The starting design is a nanobody of 123 residues directed against a DUF3783 domain-containing protein from Acetoanaerobium; the target chain may be a single domain of that protein.

Target sequence: MEKIILYGLNDERTKQIHELLNNHGFENIKFISNEMSNCITGFLHDLDGYTPDRKDGVKAPEIEFMMISGFDGERINQLVSAFKTNQIERPVTSALTPSNKDWIFADLVNEVYEEHLYMTSQMNNQK

Starting nanobody: QVQLVESGGGLVQAGGSLRLSCAASGRTYRVYAMGWFRQAPGKERESVAAISWYNGKTHYADSVKGRFTISRDNSKNTVYLQMNSLKPEDTAVYYCAASLSLGREIRELYDYWGQGTQVTVSS

Computed backbone of the complex, before any changes:
């Protein structure tokens, strides 16, 4: 089944994106709090065989992130198009894979955050 | 908007090598990943290799592991695909793509595409 995991949105972005997704037929949406970010990714996607195990002392940084599972290519295209045609900026997006389902969710978000810090450093150095 | 221009394709004998280049221009500071895809006649476009733009992590299709190497030169906004030990099955149009997300092997998460460059491997 299709699932959309959203993390790191402020209240305005949460409302905007939630409405966008619902209006375009995407209904299985789960908002992950910072407190939940140290769970295993497969558990957050409700995969069979995953427990609510958590990695103590680990929390994701606050950056927007969207993770999807159970989508085929057509549905991914529809999702991407919904954001584009409505001129709503899409959070950095990843899909659930056999390799990342066993990661702590915060570690995945941190990879996005590290790329973001590098981008920001490069832009600032251009001043 | 990001524009992508591929080069380096051509005809090569089996066992040979080619190096593809993809020059990116425009608003490239928002690109998280670059990838190479290929499409043989009558087949769907498939992932070949991907690289995270800044941290350099790579991903390869099983069919090309050990033979192909993706790399980047951020000072030139250019991504390369070194293709060694080429086989007739590698014959395809090769497309460069850029993702504003962590697209990896997922074609639909790539936002910008080049026009493609033909690679033909003769037996």

Numbering is sequential along each chain, and all structures and effects are computed, with none measured by experiment.

CDR1 and CDR2 lie against a target helix. Binder Y29, Y32 and Y54 pack along the target's E115, Y118, M119 and M123, while binder N55 hydrogen-bonds to target E115. Binder R30 and K57 form salt bridges with target E89 and E111, respectively. CDR3 follows a target strand, with binder S101 and L102 hydrogen-bonded to the backbone of T93. Further along, binder E108 and L109 rest on target I76, and binder D111 pairs with target R90.

Each mutant carries substitutions in the nanobody and is compared with the working design, the best one so far.

## Mutant 1

Changing Y to F at position 32, N to Y at 55 and L to T at 100 is predicted to weaken binding. The mutant cannot be placed confidently on the target. Loss of the N55 side-chain hydrogen bond to target E115 may contribute, as may removal of the Y32 hydroxyl.

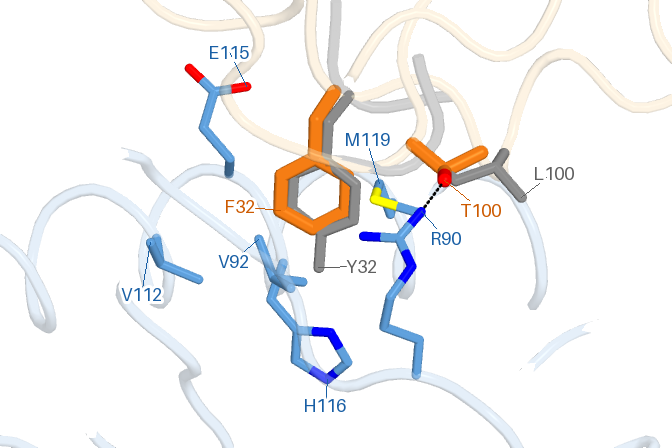
Y to F at 32 and L to T at 100 near target V92 and E115, with old side chains gray, new ones orange and target residues blue. Only one of the repeated predictions is pictured each time, with dashes for its possible hydrogen bonds; the text goes by what most predictions agree on, which may be fewer bonds.

## Mutant 2

With L to I at position 100, L to T at 102 and L to E at 109, the mutant falls far behind in the prediction. Its pose is uncertain. Binder L102 and L109 originally cover target V112 and I76, respectively, and these greasy residues probably suit a short polar group or a carboxylate poorly.

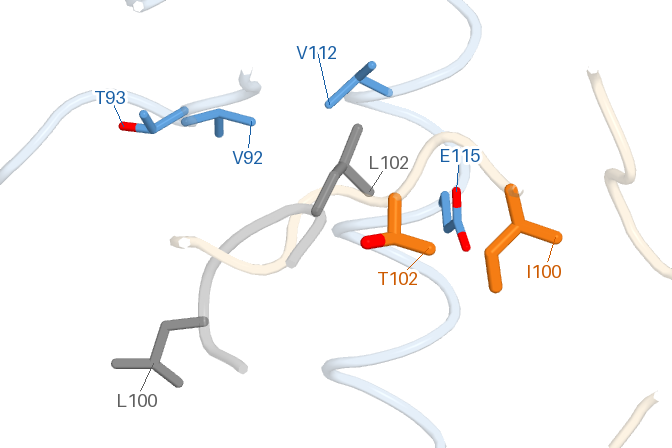
L to T at 102 and L to I at 100, with target V92, T93 and V112.

## Mutant 3

Y to N at position 29, Y to F at 54 and L to I at 102 give a poorer predicted binder. No reliable pose emerges. Branching close to the backbone at 102 might disturb its pairing with target T93, but the other substitutions also alter residues that touch the target helix.

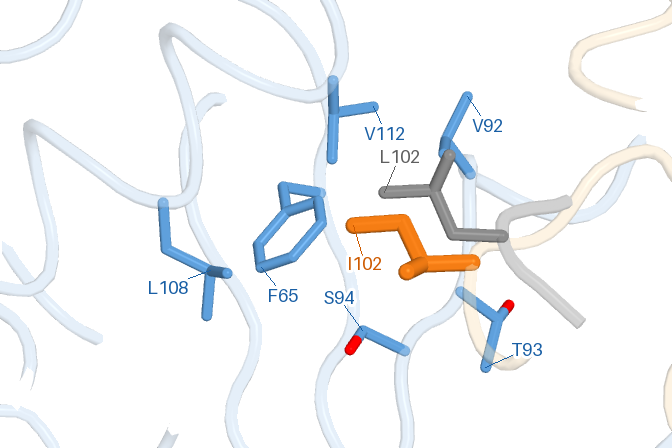
L to I at 102, with target V92, T93 and V112.

## Mutant 4

The combination of Y to I at position 32, Y to R at 54 and E to D at 108 is far inferior by the score. Its placement is unresolved. Both tyrosines originally pack against target E115 and M119, and the shorter acid may fail to reach target I76 and N77.

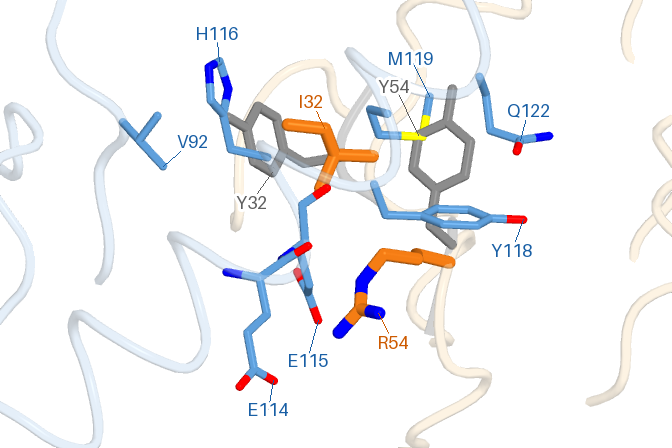
Y to R at 54 and Y to I at 32, with target E115, Y118 and M119.

## Mutant 5

Y to E at position 54 with S to T at 101 is expected to make a much weaker binder. Without a dependable pose the cause is open. The new acid could be repelled by target E115, and the added methyl could crowd target T93.

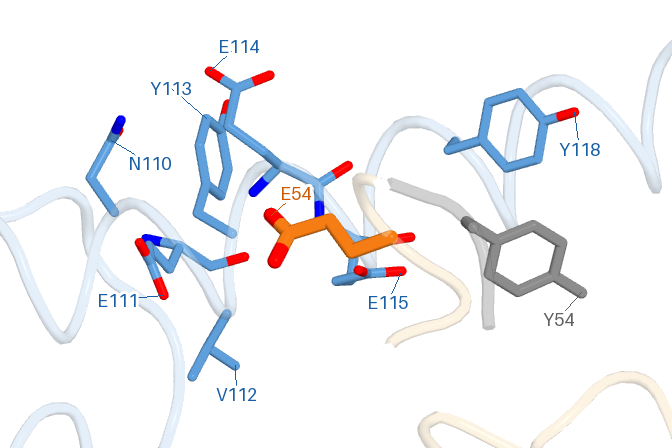
Y to E at 54, laid onto the earlier design's pose, beside target E114, E115 and Y118.

## Mutant 6

N to R at position 55 with L to N at 100 comes out ahead in the prediction. Binder R55 keeps the backbone hydrogen bond to target E115 and adds salt bridges to E111 and E114, as suits a long cation on an acidic helix. Position 100 still only grazes target V92, while binder Y32 and S52 gain hydrogen bonds to target H116 and E115, respectively. The contacts point to the arginine, though it is not tested alone. Both substitutions are carried forward.

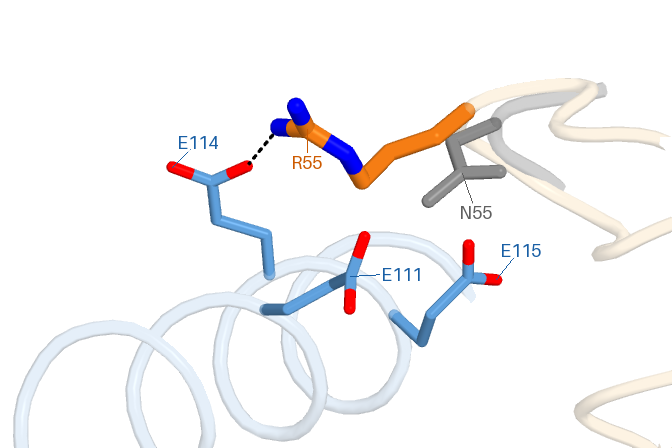
N to R at 55, with target E111, E114 and E115.

## Mutant 7

Reverting N to L at position 100 while changing L to Q at 109 is predicted to weaken binding greatly. The pose becomes uncertain. Since the starting design accommodates L100, suspicion falls on the polar glutamine, which replaces a leucine packed against target I76 and T93.

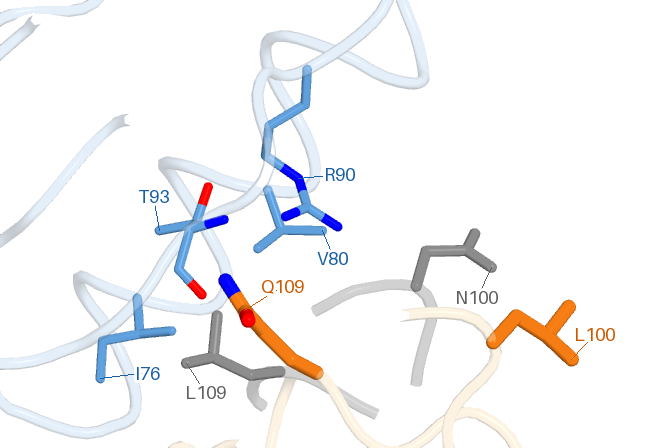
L to Q at 109 and N to L at 100, with target I76, R90 and T93.

## Mutant 8

R to M at position 30 and K to L at 57 make the mutant inferior by the score. Binder M30 loses the salt bridge to target E89, and L57 merely rests against target E111. Binder R55 also lets go of target E114. Neutral replacements apparently cannot compensate for the lost charge pairs.

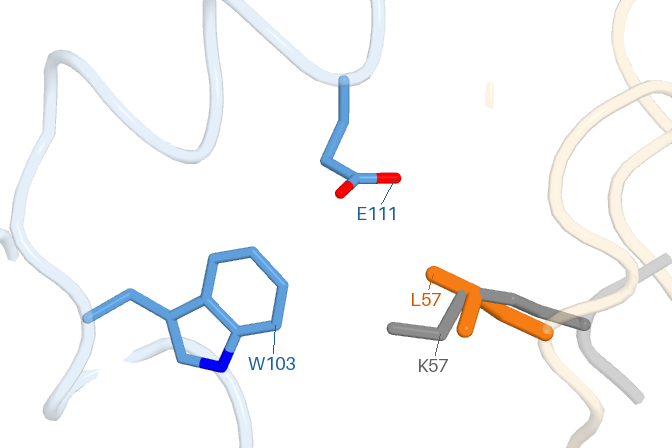
K to L at 57, with target W103 and E111.

## Mutant 9

Y to S at position 32, R to Q at 55 and L to I at 109 yield a far poorer predicted binder. No binding mode stands out. Serine is probably too small to span target V92, H116 and M119, and glutamine cannot form the arginine's salt bridges.

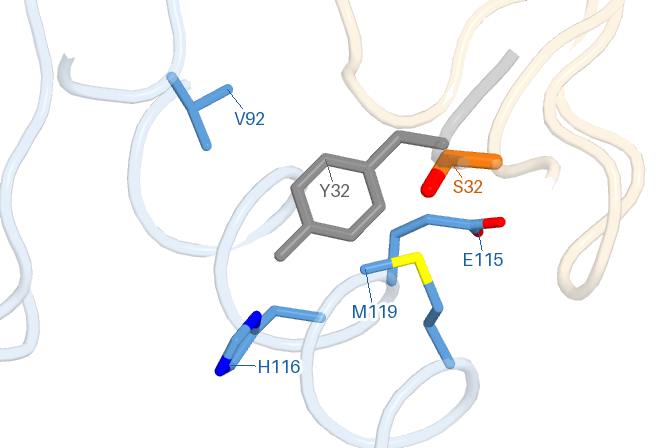
Y to S at 32, with target V92, E115, H116 and M119.

## Mutant 10

The mutant with S to K at position 101, L to F at 102 and D to E at 111 comes out far behind in the prediction. It has no trustworthy pose. Lysine would put a positive charge where serine hydrogen-bonds to target R90, and the longer acid might misalign the salt bridge to that same arginine.

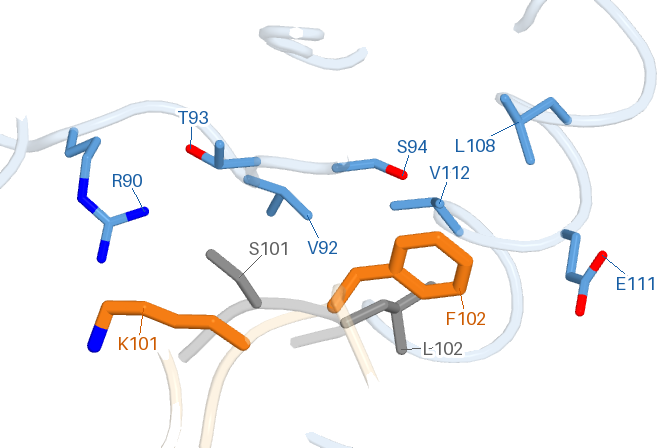
L to F at 102 and S to K at 101, with target R90, T93 and V112.

## Mutant 11

T to P at position 28, V to I at 31 and S to A at 52 are predicted to strengthen binding. The contacts do not explain this: binder A52 gives up the hydrogen bond to target E115, I31 only brushes target M119, and P28 makes no lasting contact. Proline may stiffen CDR1. All three enter the working design.

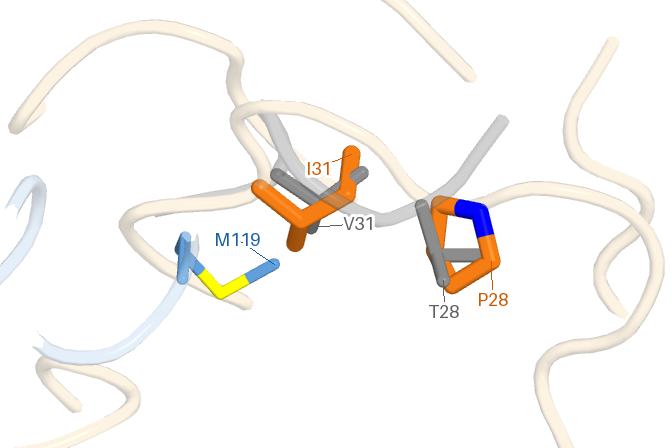
T to P at 28 and V to I at 31, with target M119.

## Mutant 12

S to A at position 99 with L to R at 102 is far inferior by the score. Yet binder R102 keeps the packing on target V112 and adds salt bridges to E111 and E115. Position 99 has no stable target contact before or after. Binder Y54 and R55 lose their backbone hydrogen bonds to target E115, which suggests a shift of CDR2.

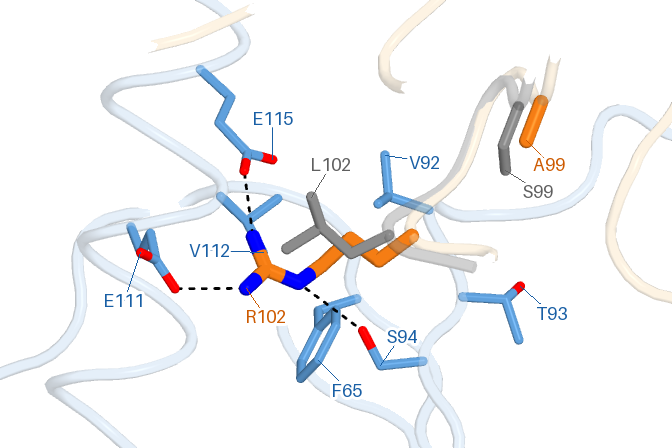
L to R at 102 and S to A at 99, with target E111, V112 and E115.

## Mutant 13

A to V at position 33 with L to R at 102 is expected to make a stronger binder. Binder R102 again bridges target E111 and E115, pairs with the T93 backbone and lays its aliphatic stem on V92 and V112; here it also hydrogen-bonds to S94. Binder Y32 loses contact with target H116, and V33 stays off the interface.

The contrast with mutant 12 implicates the accompanying substitution: A99 may be harmful, V33 helpful, or both, perhaps through loop shape. V33 and R102 are kept.

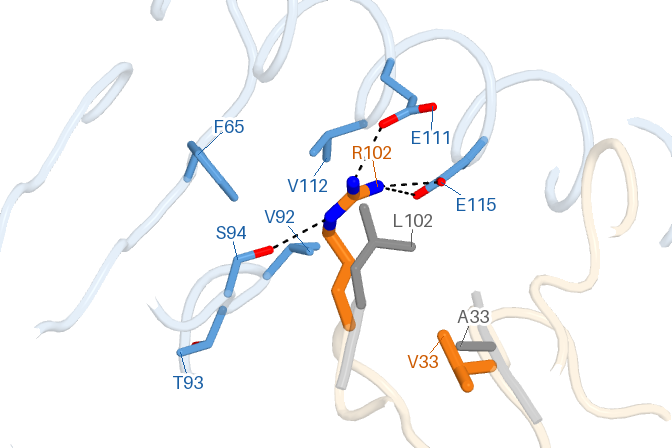
L to R at 102 and A to V at 33, with target V92, S94, E111 and E115.

## Mutant 14

P to E at position 28, S to D at 101 and I to L at 106 are predicted to weaken binding sharply. The pose is unreliable. Positions 28 and 106 have only marginal contacts beforehand, so the likelier cause is aspartate at 101, a charge placed against the backbone of target T93.

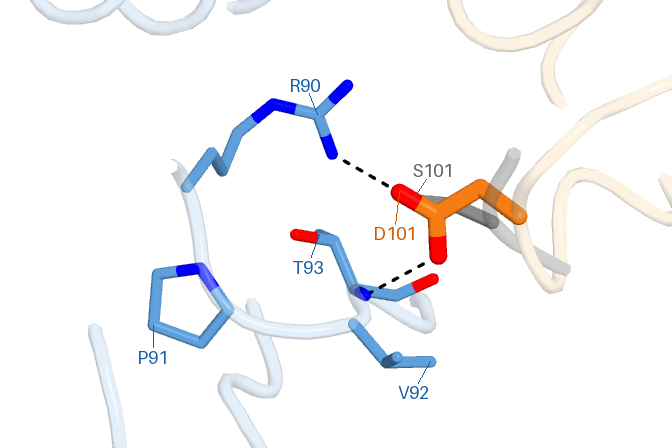
S to D at 101, with target R90, V92 and T93.

## Mutant 15

With Y to D at position 29, Y to A at 54 and G to D at 103, the mutant is superior by the score. Binder D103 packs on target S94 and A95 and hydrogen-bonds to the A95 backbone, where glycine made no steady contact. Binder D29 still meets target M123, and A54 still meets target E115 and Y118, so these contacts need no aromatic ring.

Elsewhere, binder R27 gains a salt bridge to target E89 and R30 bonds to the target R90 backbone, while binder S101 loses its hydrogen bonds. The three substitutions share the credit and are carried forward.

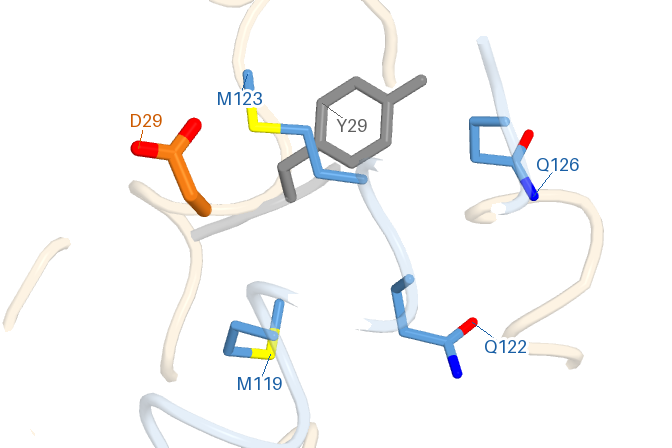
Y to D at 29, with target M119, Q122, M123 and Q126.

## Mutant 16

R to N at position 27, R to K at 55 and S to Y at 101 produce a much poorer predicted binder. Binder N27 loses target E89, and K55 pairs with target E111 in place of E115. Binder Y101 adds contacts with target S94 and A95, but binder D103 leaves S94 and R102 loses target E115. The lost salt bridges plausibly outweigh the new packing.

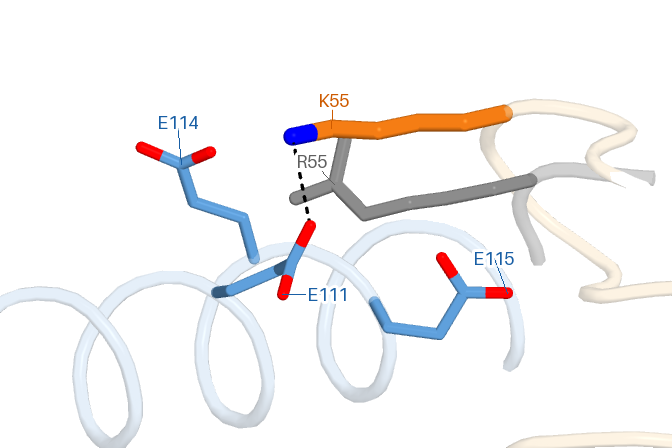
R to K at 55, with target E111, E114 and E115.

## Mutant 17

S to D at position 101 with the reversion of D to G at 103 falls far behind in the prediction. The complex cannot be modelled with confidence. Glycine lacks the side chain that engages target S94 and A95, and aspartate may again fit poorly against T93.

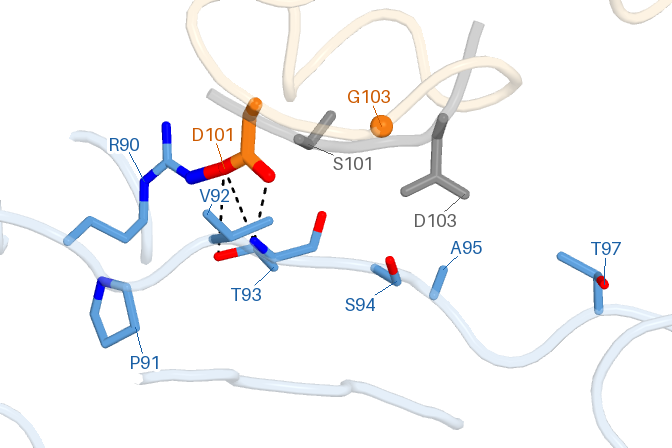
S to D at 101 and D to G at 103, with target T93, S94 and A95.

## Mutant 18

D to N at position 29, N to S at 100 and D to S at 111 are expected to give a much weaker binder. Its position on the target is uncertain. In the working design, binder N100 now hydrogen-bonds to target R90 and T93, and binder D111 forms a salt bridge with R90. Serines would remove that charge pair and may disrupt the neighbouring bonds.

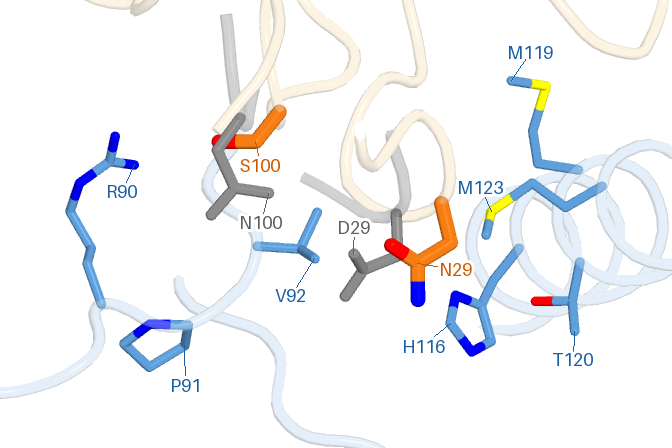
N to S at 100 and D to N at 29, with target R90, V92 and M123.

## The resulting design

Mutant 15 is the best overall, with a confidently modelled interface, and is far superior to the starting design by the score.

Its sequence: QVQLVESGGGLVQAGGSLRLSCAASGRPDRIYVMGWFRQAPGKERESVAAIAWARGKTHYADSVKGRFTISRDNSKNTVYLQMNSLKPEDTAVYYCAASNSRDREIRELYDYWGQGTQVTVSS

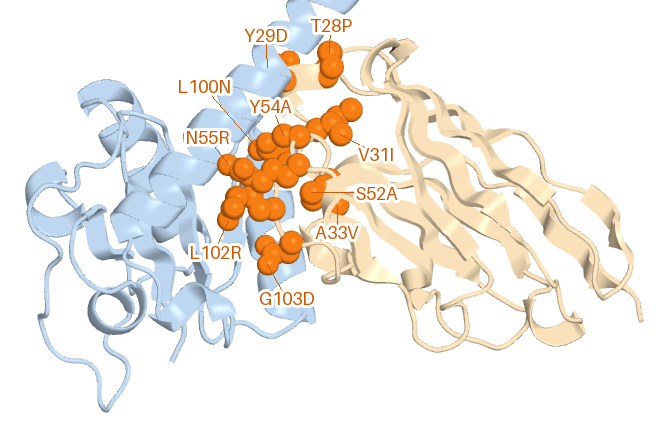
The whole final complex, with the target pale blue, the binder pale orange and side chains that differ from the start as orange spheres.

Because substitutions come in groups, preferences at single positions remain inferences. The predictions favor positive charge facing the target's acids: binder R55 and R102 at E111 and E115, K57 retained, and R27 and R30 at E89. Along the target strand from T93 to A95 they favor a closely fitted CDR3, with asparagine at 100, a small serine at 101 and a hydrogen-bonding aspartate at 103. Binder D111 supplies the negative partner for target R90.

The favored packing comes from binder Y32 on target V92, W53 on target Y118 and M119, and E108 and L109 on target I76. Positions 29 and 54 accept smaller side chains. Binder framework residues N74, S75 and N77 extend the interface to target Y118 and Q126.

The predictions argue against neutralizing the charge pairs, enlarging or charging position 101, and replacing Y32 or L109. They also caution against judging a substitution by added contacts alone, since R102 forms the same salt bridges in mutants with opposite outcomes.